# Nanobody substitutions against a bacterial anti-sigma factor antagonist

The target is a bacterial anti-sigma factor antagonist.

Target sequence: MEIKLETINNITILNVEGDIFAEDSMKLKDALDKLFQSNKIKVILNLDKTNVISSVGLGVILAALIKFRKYSGDICLCLVKDFVKKVLKTTKVDNIVEAYENVAAAVEALS

Starting nanobody, numbered sequentially along the chain: QVQLQESGGGLVQAGGSLRLSCAASGNSSALIFMGWYRQAPGKEREFVAAIDWDGDAYYADSVKGRFTISRDNAKNTVYLQMNSLKPEDTAVYYCASGGFDYWGQGTQVTVSS

Predicted structure:
């Protein structure tokens, strides 16, 4: 798994390239921690190349989301594939995190 | 505390069919989502298919229309029916569960041309 960053105004986009297995969770956590430490706390996770997310990876996203929201930030998703959508719905994480159809919609929502 | 055992791999000619099974045991919340990955020598693991408890199935584009995933919740068993097999389907096939935190030992599928 690779993570590629983009910035649009004050919003950071993490383009996740590949599936998020348990062994990838530290890489994702480190990226989110660095953004938090830099006060870059409006973040979009682009999951257009992610077929699977592990429970550990999902936990990393949720922990970061809670922390970002305490400081008036947010984390949202975009371009979520069907199986990951089902995982979010079944775990009820879709009640906590918003997912958007594309990057532009997610950027608008965080603006 | 999930155990996964694959079976049904083997050697088959191109165009042929094979059915894989994965017998699972362990805590029921870890068995809600189950699926198959495969790995050819020198390549990264590749997503093949996933199925939820209700039987909704999800497939990689490379296998869609040729492979069918199904499950029998009474037996805690997941199946992968593989039709129209190609040499590029040759790999070790792994069963996975629990958001892919638990993996079986794998079963070899070899498709000869």
């Amino acid at each position: 798994m690779e993570i590629k960053l983009e910035t649009i105004n004050n919003i950071t986009i993490l383009n996740v390239e590949g599936d998020i297995f348990a062994e990838d969770s530290m890489k994702l956590k480190d990226a989110l921690d660095k953004l938090f430490q830099s006060n870059k706390i409006k973040v979009i996770l682009n999951l257009d190349k992610t077929n699977v997310i592990s429970s550990v990876g999902l936990g990393v996203i949720l922990a970061a989301l809670i922390k970002f929201r305490k400081y008036s930030g947010d984390i949202c998703l975009c371009l979520v594939k069907d199986f990951v959508k089902k995982v979010l719905k079944t775990t009820k994480v879709d009640n906590i995190v918003e997912a958007y159809e594309n990057v532009a919609a997610a950027v608008e929502a965080l603006s | 505390q999930v155990q996964l055992q694959e079976s049904g791999g083997g050697l088959v000619q191109a165009g042929g069919s094979l059915r894989l099974s994965c017998a699972a045991s362990g805590n029921s919340s870890a068995l809600i989502f189950m699926g198959w990955y495969r790995q050819a020598p020198g390549k990264e693991r590749e997503f093949v298919a996933a199925i939820d408890w209700d039987g909704d199935a999800y497939y990689a584009d490379s296998v869609k229309g040729r492979f069918t995933i199904s499950r029998d919740n009474a037996k805690n068993t997941v199946y992968l029916q593989m039709n129209s097999l190609k040499p590029e389907d040759t790999a070790v096939y792994y069963c996975a569960s629990g958001g892919f935190d638990y993996w079986g030992q794998g079963t070899q599928v070899t498709v000869s041309s």

All structures and binding effects described here are computed; none is measured.

## Mutant 1: Ala50 to Tyr and Tyr58 to Lys

Changing Ala50 to Tyr and Tyr58 to Lys, both in the nanobody's CDR2, sends computed binding sharply down. In the parent sequence, Ala50 touches target Phe83, while Tyr58 lies against target Asp82, Phe83 and Lys86. The mutant cannot be placed reliably, so its contacts are unknown. Crowding at position 50 or loss of the ring at 58 could be responsible.

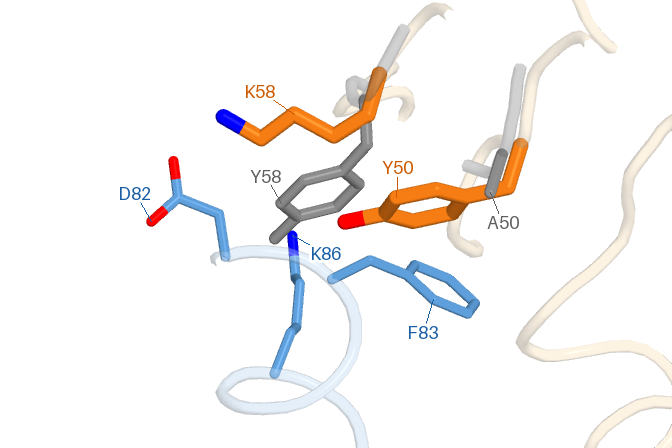
Ala50 to Tyr and Tyr58 to Lys, with old side chains in gray, new ones in orange, and target Asp82, Phe83 and Lys86 in blue. These views use one predicted model apiece and draw its polar contacts as dashes; only those that persist from model to model count as bonds in the text.

## Mutant 2: Phe33 to Trp

Phe33 to Trp, in CDR1, is predicted to destabilize the complex. The original ring rests against Phe83, Lys86, Val87 and Thr90 along a target helix. No dependable binding mode emerges with Trp, whose larger ring may not fit a spot that Phe already fills.

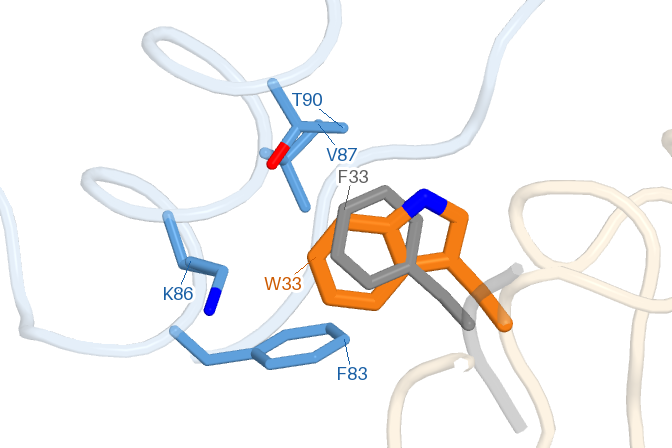
Phe33 to Trp beside target Phe83, Lys86, Val87 and Thr90.

## Mutant 3: Tyr58 to Arg

With Tyr58 to Arg alone, computed binding goes down steeply, and the nanobody's placement becomes uncertain. Arg could in principle pair with target Asp82, but it gives up the aromatic ring that covers target Phe83 and the aliphatic stem of Lys86. That ring seems to matter more than a possible charge pair.

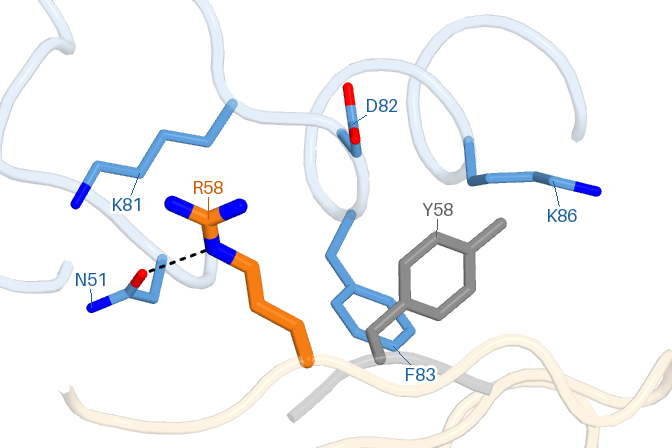
Tyr58 to Arg near target Asp82, Phe83 and Lys86.

## Mutant 4: Gly98 to Gln and Asp101 to Tyr

Two CDR3 substitutions, Gly98 to Gln and Asp101 to Tyr, together lower computed binding. In the parent sequence, Gly98 only grazes target Ser55, and Asp101 hydrogen-bonds to it. Removing the carboxylate may cost that bond, but without a trustworthy model of the mutant neither change can be singled out.

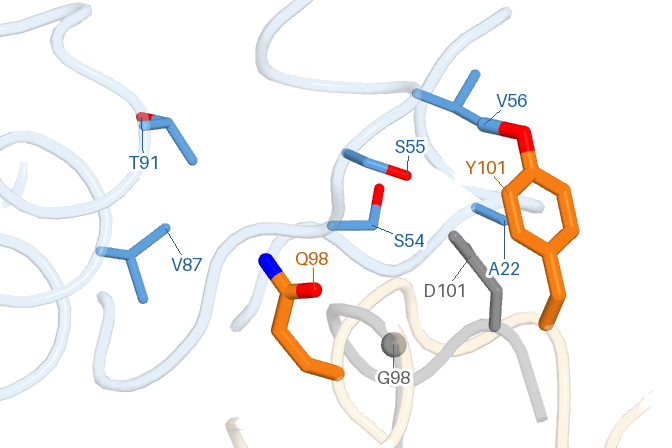
Gly98 to Gln and Asp101 to Tyr, with target Ala22, Ser54, Ser55 and Val56 among the residues shown.

## Mutant 5: Gly98 to Val

Computed binding also goes down for Gly98 to Val. Glycine contributes almost no contact, and the mutant's orientation on the target is unresolved, so contacts offer no explanation. Possibly this version of CDR3 needs the backbone freedom of glycine or has little room for a side chain.

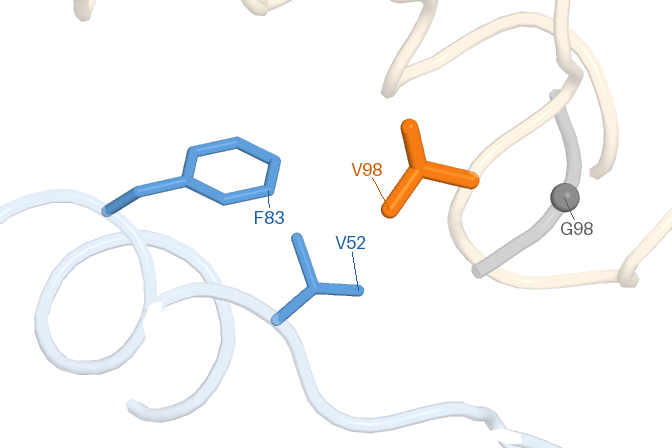
Gly98 to Val, overlaid on the parent's pose near target Val52 and Phe83.

## Mutant 6: Tyr58 to Ala and Gly99 to His

Pairing Tyr58 to Ala with Gly99 to His in CDR3 is predicted to destabilize the complex. Ala removes the ring from the target's Phe83 patch, while His adds bulk where Gly99 just brushes target Ile53, Ser54 and Ser55. No reliable arrangement is found. The lost ring could account for the drop, leaving the effect of His open.

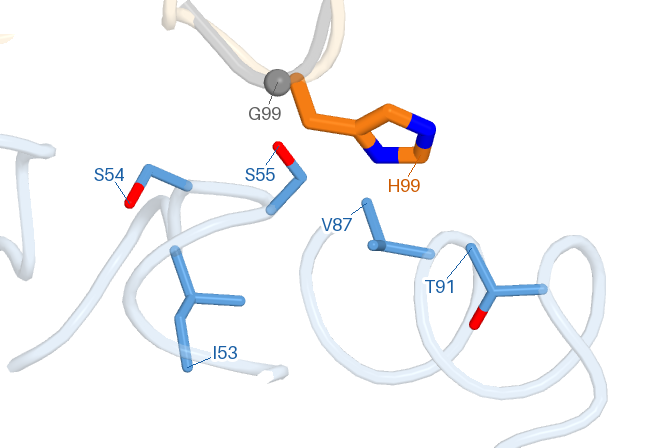
Gly99 to His near target Ile53, Ser54, Ser55, Val87 and Thr91.

## Mutant 7: Asp54 to Glu and Phe100 to Leu

Asp54 to Glu in CDR2, with Phe100 to Leu in CDR3, sends computed binding strongly up. Asp54 hardly reaches target Lys86, whereas the longer Glu forms a salt bridge with it, and the bridge from nanobody Asp56 disappears. Phe100 lies against target Val52 and Phe83; Leu100 keeps Val52 and meets target Phe21 and Ser54 instead of Phe83.

The smaller, branched side chain may seat CDR3 better, although this mutant cannot separate the two substitutions. In the nanobody framework, Tyr37 loses its hydrogen bond to target Asp19, and Phe47 leaves target Val52. Both substitutions enter the parent sequence.

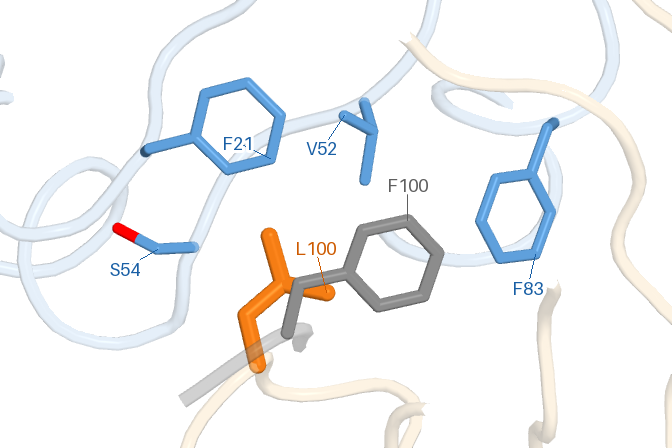
Phe100 to Leu among target Phe21, Val52, Ser54 and Phe83.

## Mutant 8: Gly98 to Leu

On the new parent sequence, Gly98 to Leu brings computed binding down. Where glycine only skims target Ile53, Leu makes hydrophobic contact with target Val52 and Phe83, but the nanobody shifts. Its Tyr37 regains target Asp19 and its Phe47 regains Val52. Meanwhile, nanobody Phe33 loses target Lys86, and framework Arg45 loses both target Phe21 and a salt bridge to target Glu23. In this setting, the rearrangement apparently costs more than the added packing returns.

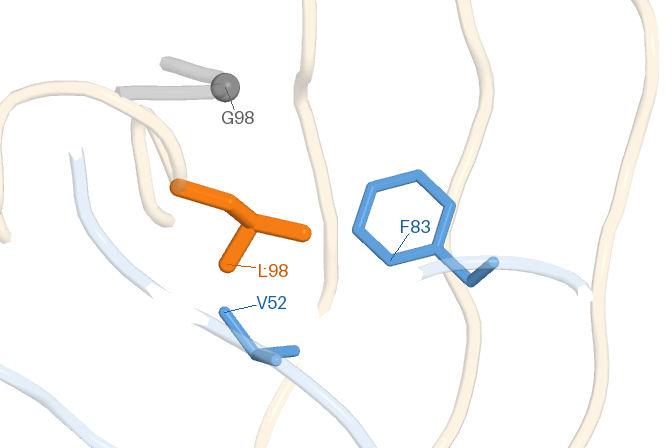
Gly98 to Leu next to target Val52 and Phe83.

## Mutant 9: Gly99 to Leu

Gly99 to Leu is predicted to stabilize the complex greatly. Position 99 keeps its backbone-to-backbone hydrogen bond with target Ser55, and the new side chain settles against target Ser55 and Val87. The likely benefit is hydrophobic surface buried between two target helices at no cost to the backbone bond. Leu99 joins the parent sequence.

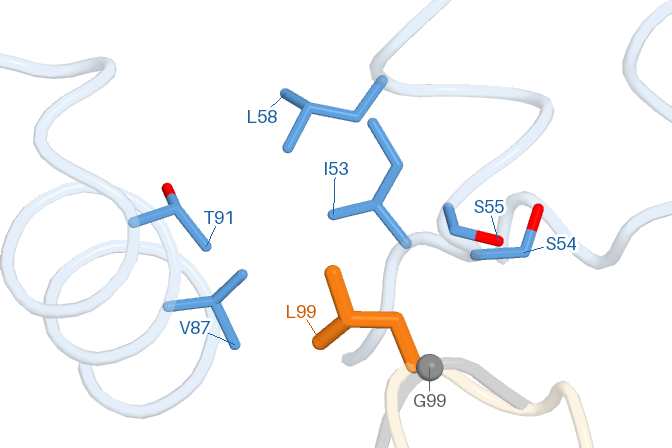
Gly99 to Leu with target Ser55, Leu58, Val87 and Thr91 nearby.

## Mutant 10: Tyr58 to Asp

A large fall in computed binding follows Tyr58 to Asp. The short side chain still touches target Phe83 but no longer reaches Asp82 or Lys86. Nanobody Asp56 recovers its salt bridge to Lys86, while Phe47 loses Phe83 and framework Glu44 loses a hydrogen bond to the backbone of target Met1. Since both positive and negative replacements fare poorly, the missing ring is the simplest explanation.

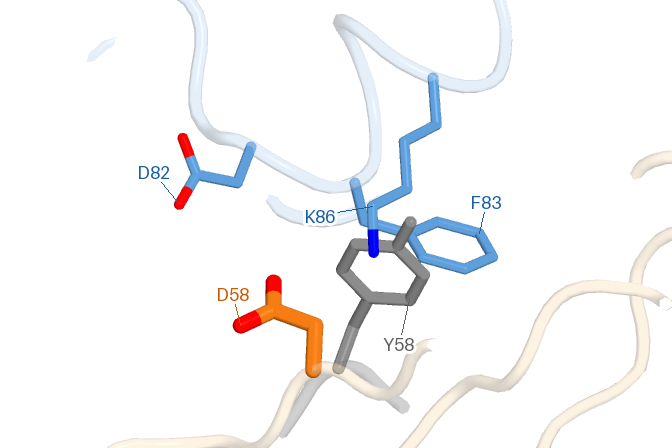
Tyr58 to Asp beside target Asp82, Phe83 and Lys86.

## Mutant 11: Ser28 to Arg and Asp101 to Glu

Ser28 to Arg in CDR1, combined with Asp101 to Glu, leaves computed binding essentially unchanged. Neither residue at position 28 makes lasting contact with the target, and Glu101 hydrogen-bonds to target Ser55 just as Asp does. Nanobody Phe47 slips off target Phe83 with no evident net cost. The parent sequence stays as it is.

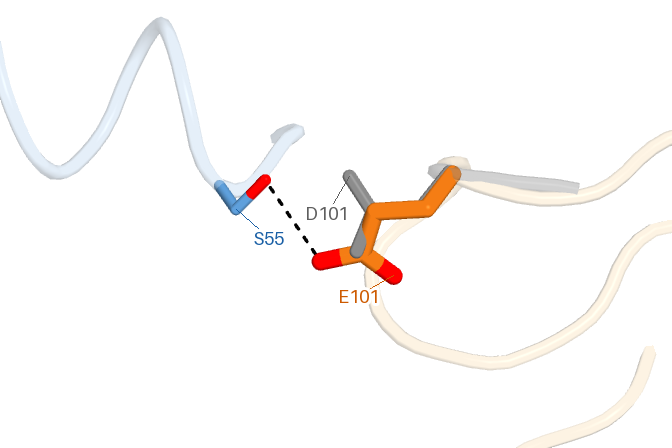
Asp101 to Glu beside target Ser55.

## Mutant 12: Asp101 to Glu

By itself, Asp101 to Glu is predicted neither to stabilize nor to destabilize the complex appreciably. The hydrogen bond to target Ser55 persists, suggesting that either carboxylate serves in this loop arrangement. The parent sequence keeps Asp101.

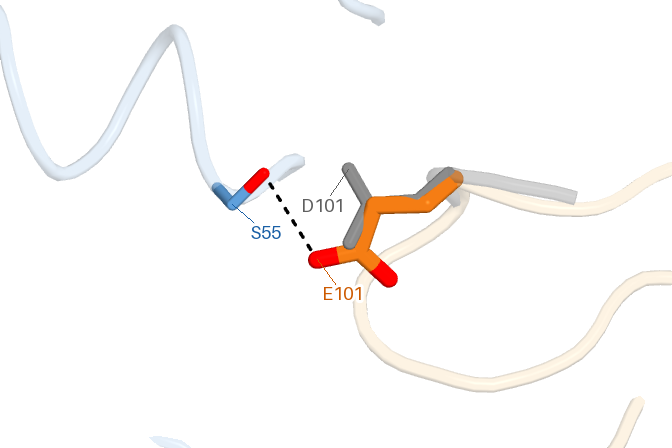
Asp101 to Glu, as a single substitution, with target Ser55.

## Mutant 13: Ile32 to Thr and Leu99 to Thr

Ile32 to Thr in CDR1 and Leu99 to Thr are together predicted to destabilize the complex severely. Position 32 has only marginal contact with target Thr90 before and after. Thr99 retains the backbone bond and side-chain contact with target Ser55 but loses Val87, and nanobody Phe47 loses target Phe83. The shorter reach at 99 is a plausible cause, given the earlier gain from Leu, though Thr32 may also contribute.

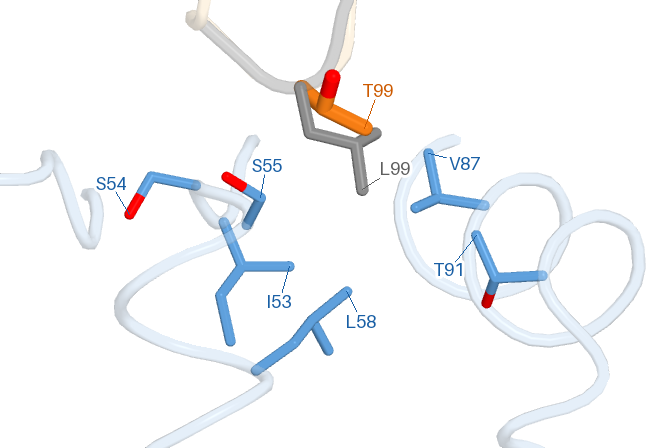
Leu99 to Thr near target Ser55, Leu58, Val87 and Thr91.

## Mutant 14: Leu100 to Asn

Computed binding goes down when Leu100 changes to Asn. Leu nestles against target Phe21, Val52 and Ser54, whereas Asn makes only glancing contact with Phe21 and Val52. The two side chains are similar in size, so the polar amide is probably a poor match for this hydrophobic surface.

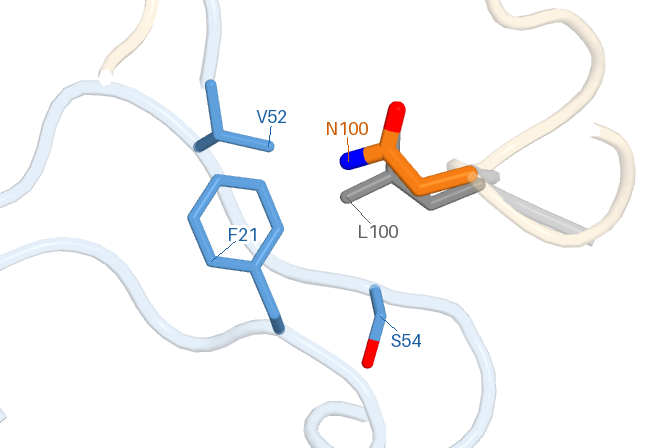
Leu100 to Asn beside target Phe21, Val52 and Ser54.

## Mutant 15: Tyr58 to Leu and Asp101 to Tyr

For Tyr58 to Leu with Asp101 to Tyr, computed binding drops heavily. The pair removes both the ring lying against target Asp82, Phe83 and Lys86 and the carboxylate bonded to target Ser55. The mutant has no credible docked structure, and either loss could be at fault.

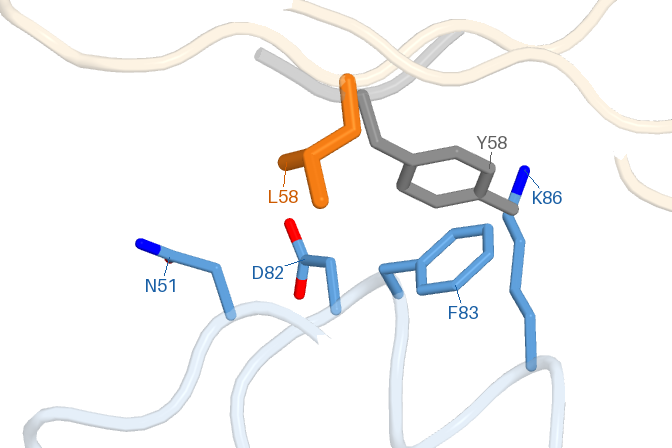
Tyr58 to Leu near target Asn51, Asp82, Phe83 and Lys86.

## Mutant 16: Glu54 to Asp

Reverting Glu54 to Asp leaves computed binding about level. The salt bridge to target Lys86 vanishes, and Asp54 finds no steady partner. That bridge therefore appears dispensable, which points to Leu100 as the main source of the gain in mutant 7. Glu54 remains in the parent sequence.

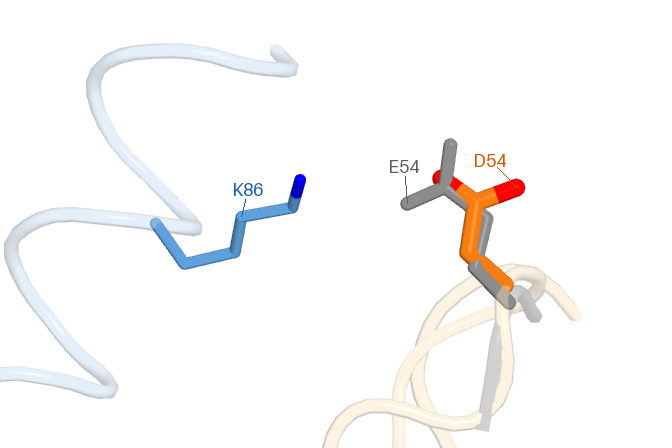
Glu54 to Asp with target Lys86.

## Mutant 17: Gly98 to Leu and Asp101 to Glu

Made together, Gly98 to Leu and Asp101 to Glu are predicted to stabilize the complex. Position 98 goes from having no persistent contact to touching target Val52 and Phe83. Glu101 gives up the bond to target Ser55, lies along target Phe21, Ala22 and Ser54, and hydrogen-bonds to Ser54 and the Ala22 backbone.

Nanobody Leu99 adds a further hydrogen bond from its backbone to Ser55 and a contact with target Thr91, and Tyr37 bonds to target Asp19 again. Nanobody Glu44, Arg45 and Phe47 lose their links to target Met1, Phe21 and Phe83, respectively.

Separately, Leu98 lowers computed binding and Glu101 is neutral, so the longer Glu may suit the arrangement that Leu98 favors. However, mutant 8 also lacks Leu99, which could equally explain the difference. Both substitutions pass into the parent sequence.

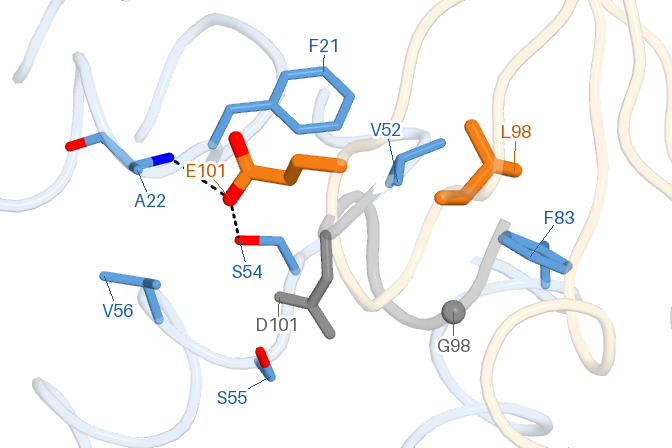
Gly98 to Leu and Asp101 to Glu with target Phe21, Ala22, Val52, Ser54, Ser55 and Phe83.

## Mutant 18: Tyr58 to Phe and Leu98 to Glu

Tyr58 to Phe with Leu98 to Glu moves computed binding down. Phe58 preserves the contacts with target Asp82 and Phe83 and adds Lys86, but Glu98 loses target Val52 and Phe83. The Tyr37 bond to target Asp19 disappears, as do the extra Ser55 bond and Thr91 contact of nanobody Leu99. Nanobody Arg45, Phe47 and Asp56 recover earlier contacts without making up the deficit. A charge at a hydrophobic site is the likelier cause, although Phe58 is not tested alone.

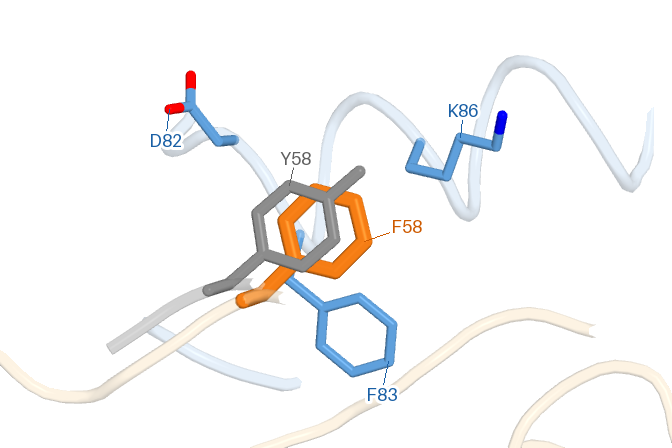
Tyr58 to Phe beside target Asp82, Phe83 and Lys86.

## The resulting design and what the target favors

The best design is mutant 17, which carries Asp54 to Glu, Gly98 to Leu, Gly99 to Leu, Phe100 to Leu and Asp101 to Glu. Its computed binding is far above that of the starting nanobody, and its interface is predicted with confidence.

Final sequence: QVQLQESGGGLVQAGGSLRLSCAASGNSSALIFMGWYRQAPGKEREFVAAIDWEGDAYYADSVKGRFTISRDNAKNTVYLQMNSLKPEDTAVYYCASLLLEYWGQGTQVTVSS

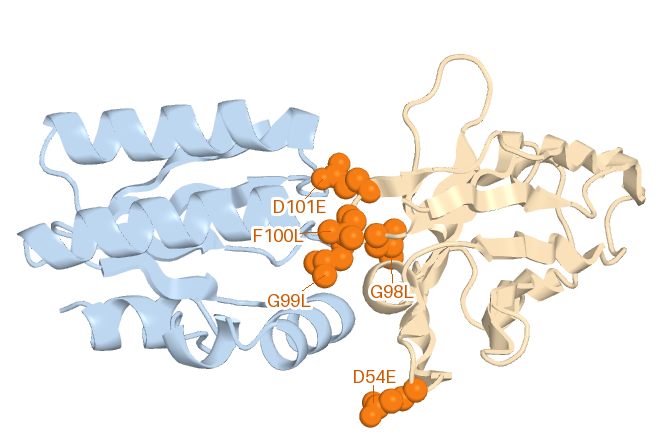
The final complex, with the target in pale blue, the nanobody in pale orange and the substituted side chains as orange spheres.

Along the target helix bearing Phe83, the predictions favor Phe at nanobody position 33 and an aromatic ring at 58, with Tyr the best supported. Small Ala50 stays against Phe83, and Asp52 pairs with target Lys86, while the additional bridge from Glu54 looks optional. Framework Tyr37, Phe47 and Trp103 cover the target surface around Phe21 and Val52, though these positions are never varied.

In CDR3, the predictions favor hydrophobic side chains followed by a carboxylate. Leu99 has the clearest support, combining side-chain packing with backbone bonding to target Ser55. Leu is preferred to Asn at 100, even though that position is not among the final model's main contacts. Leu98 helps only in the design that also has Leu99 and Glu101, where the acid reaches target Ala22 and Ser54.

The predictions disfavor Trp at 33, nonaromatic residues at 58, polar replacements for the CDR3 leucines, and Val or Leu at 98 while position 99 is still Gly. Tyr at 50 or 101 is also suspect, though each appears only alongside another substitution.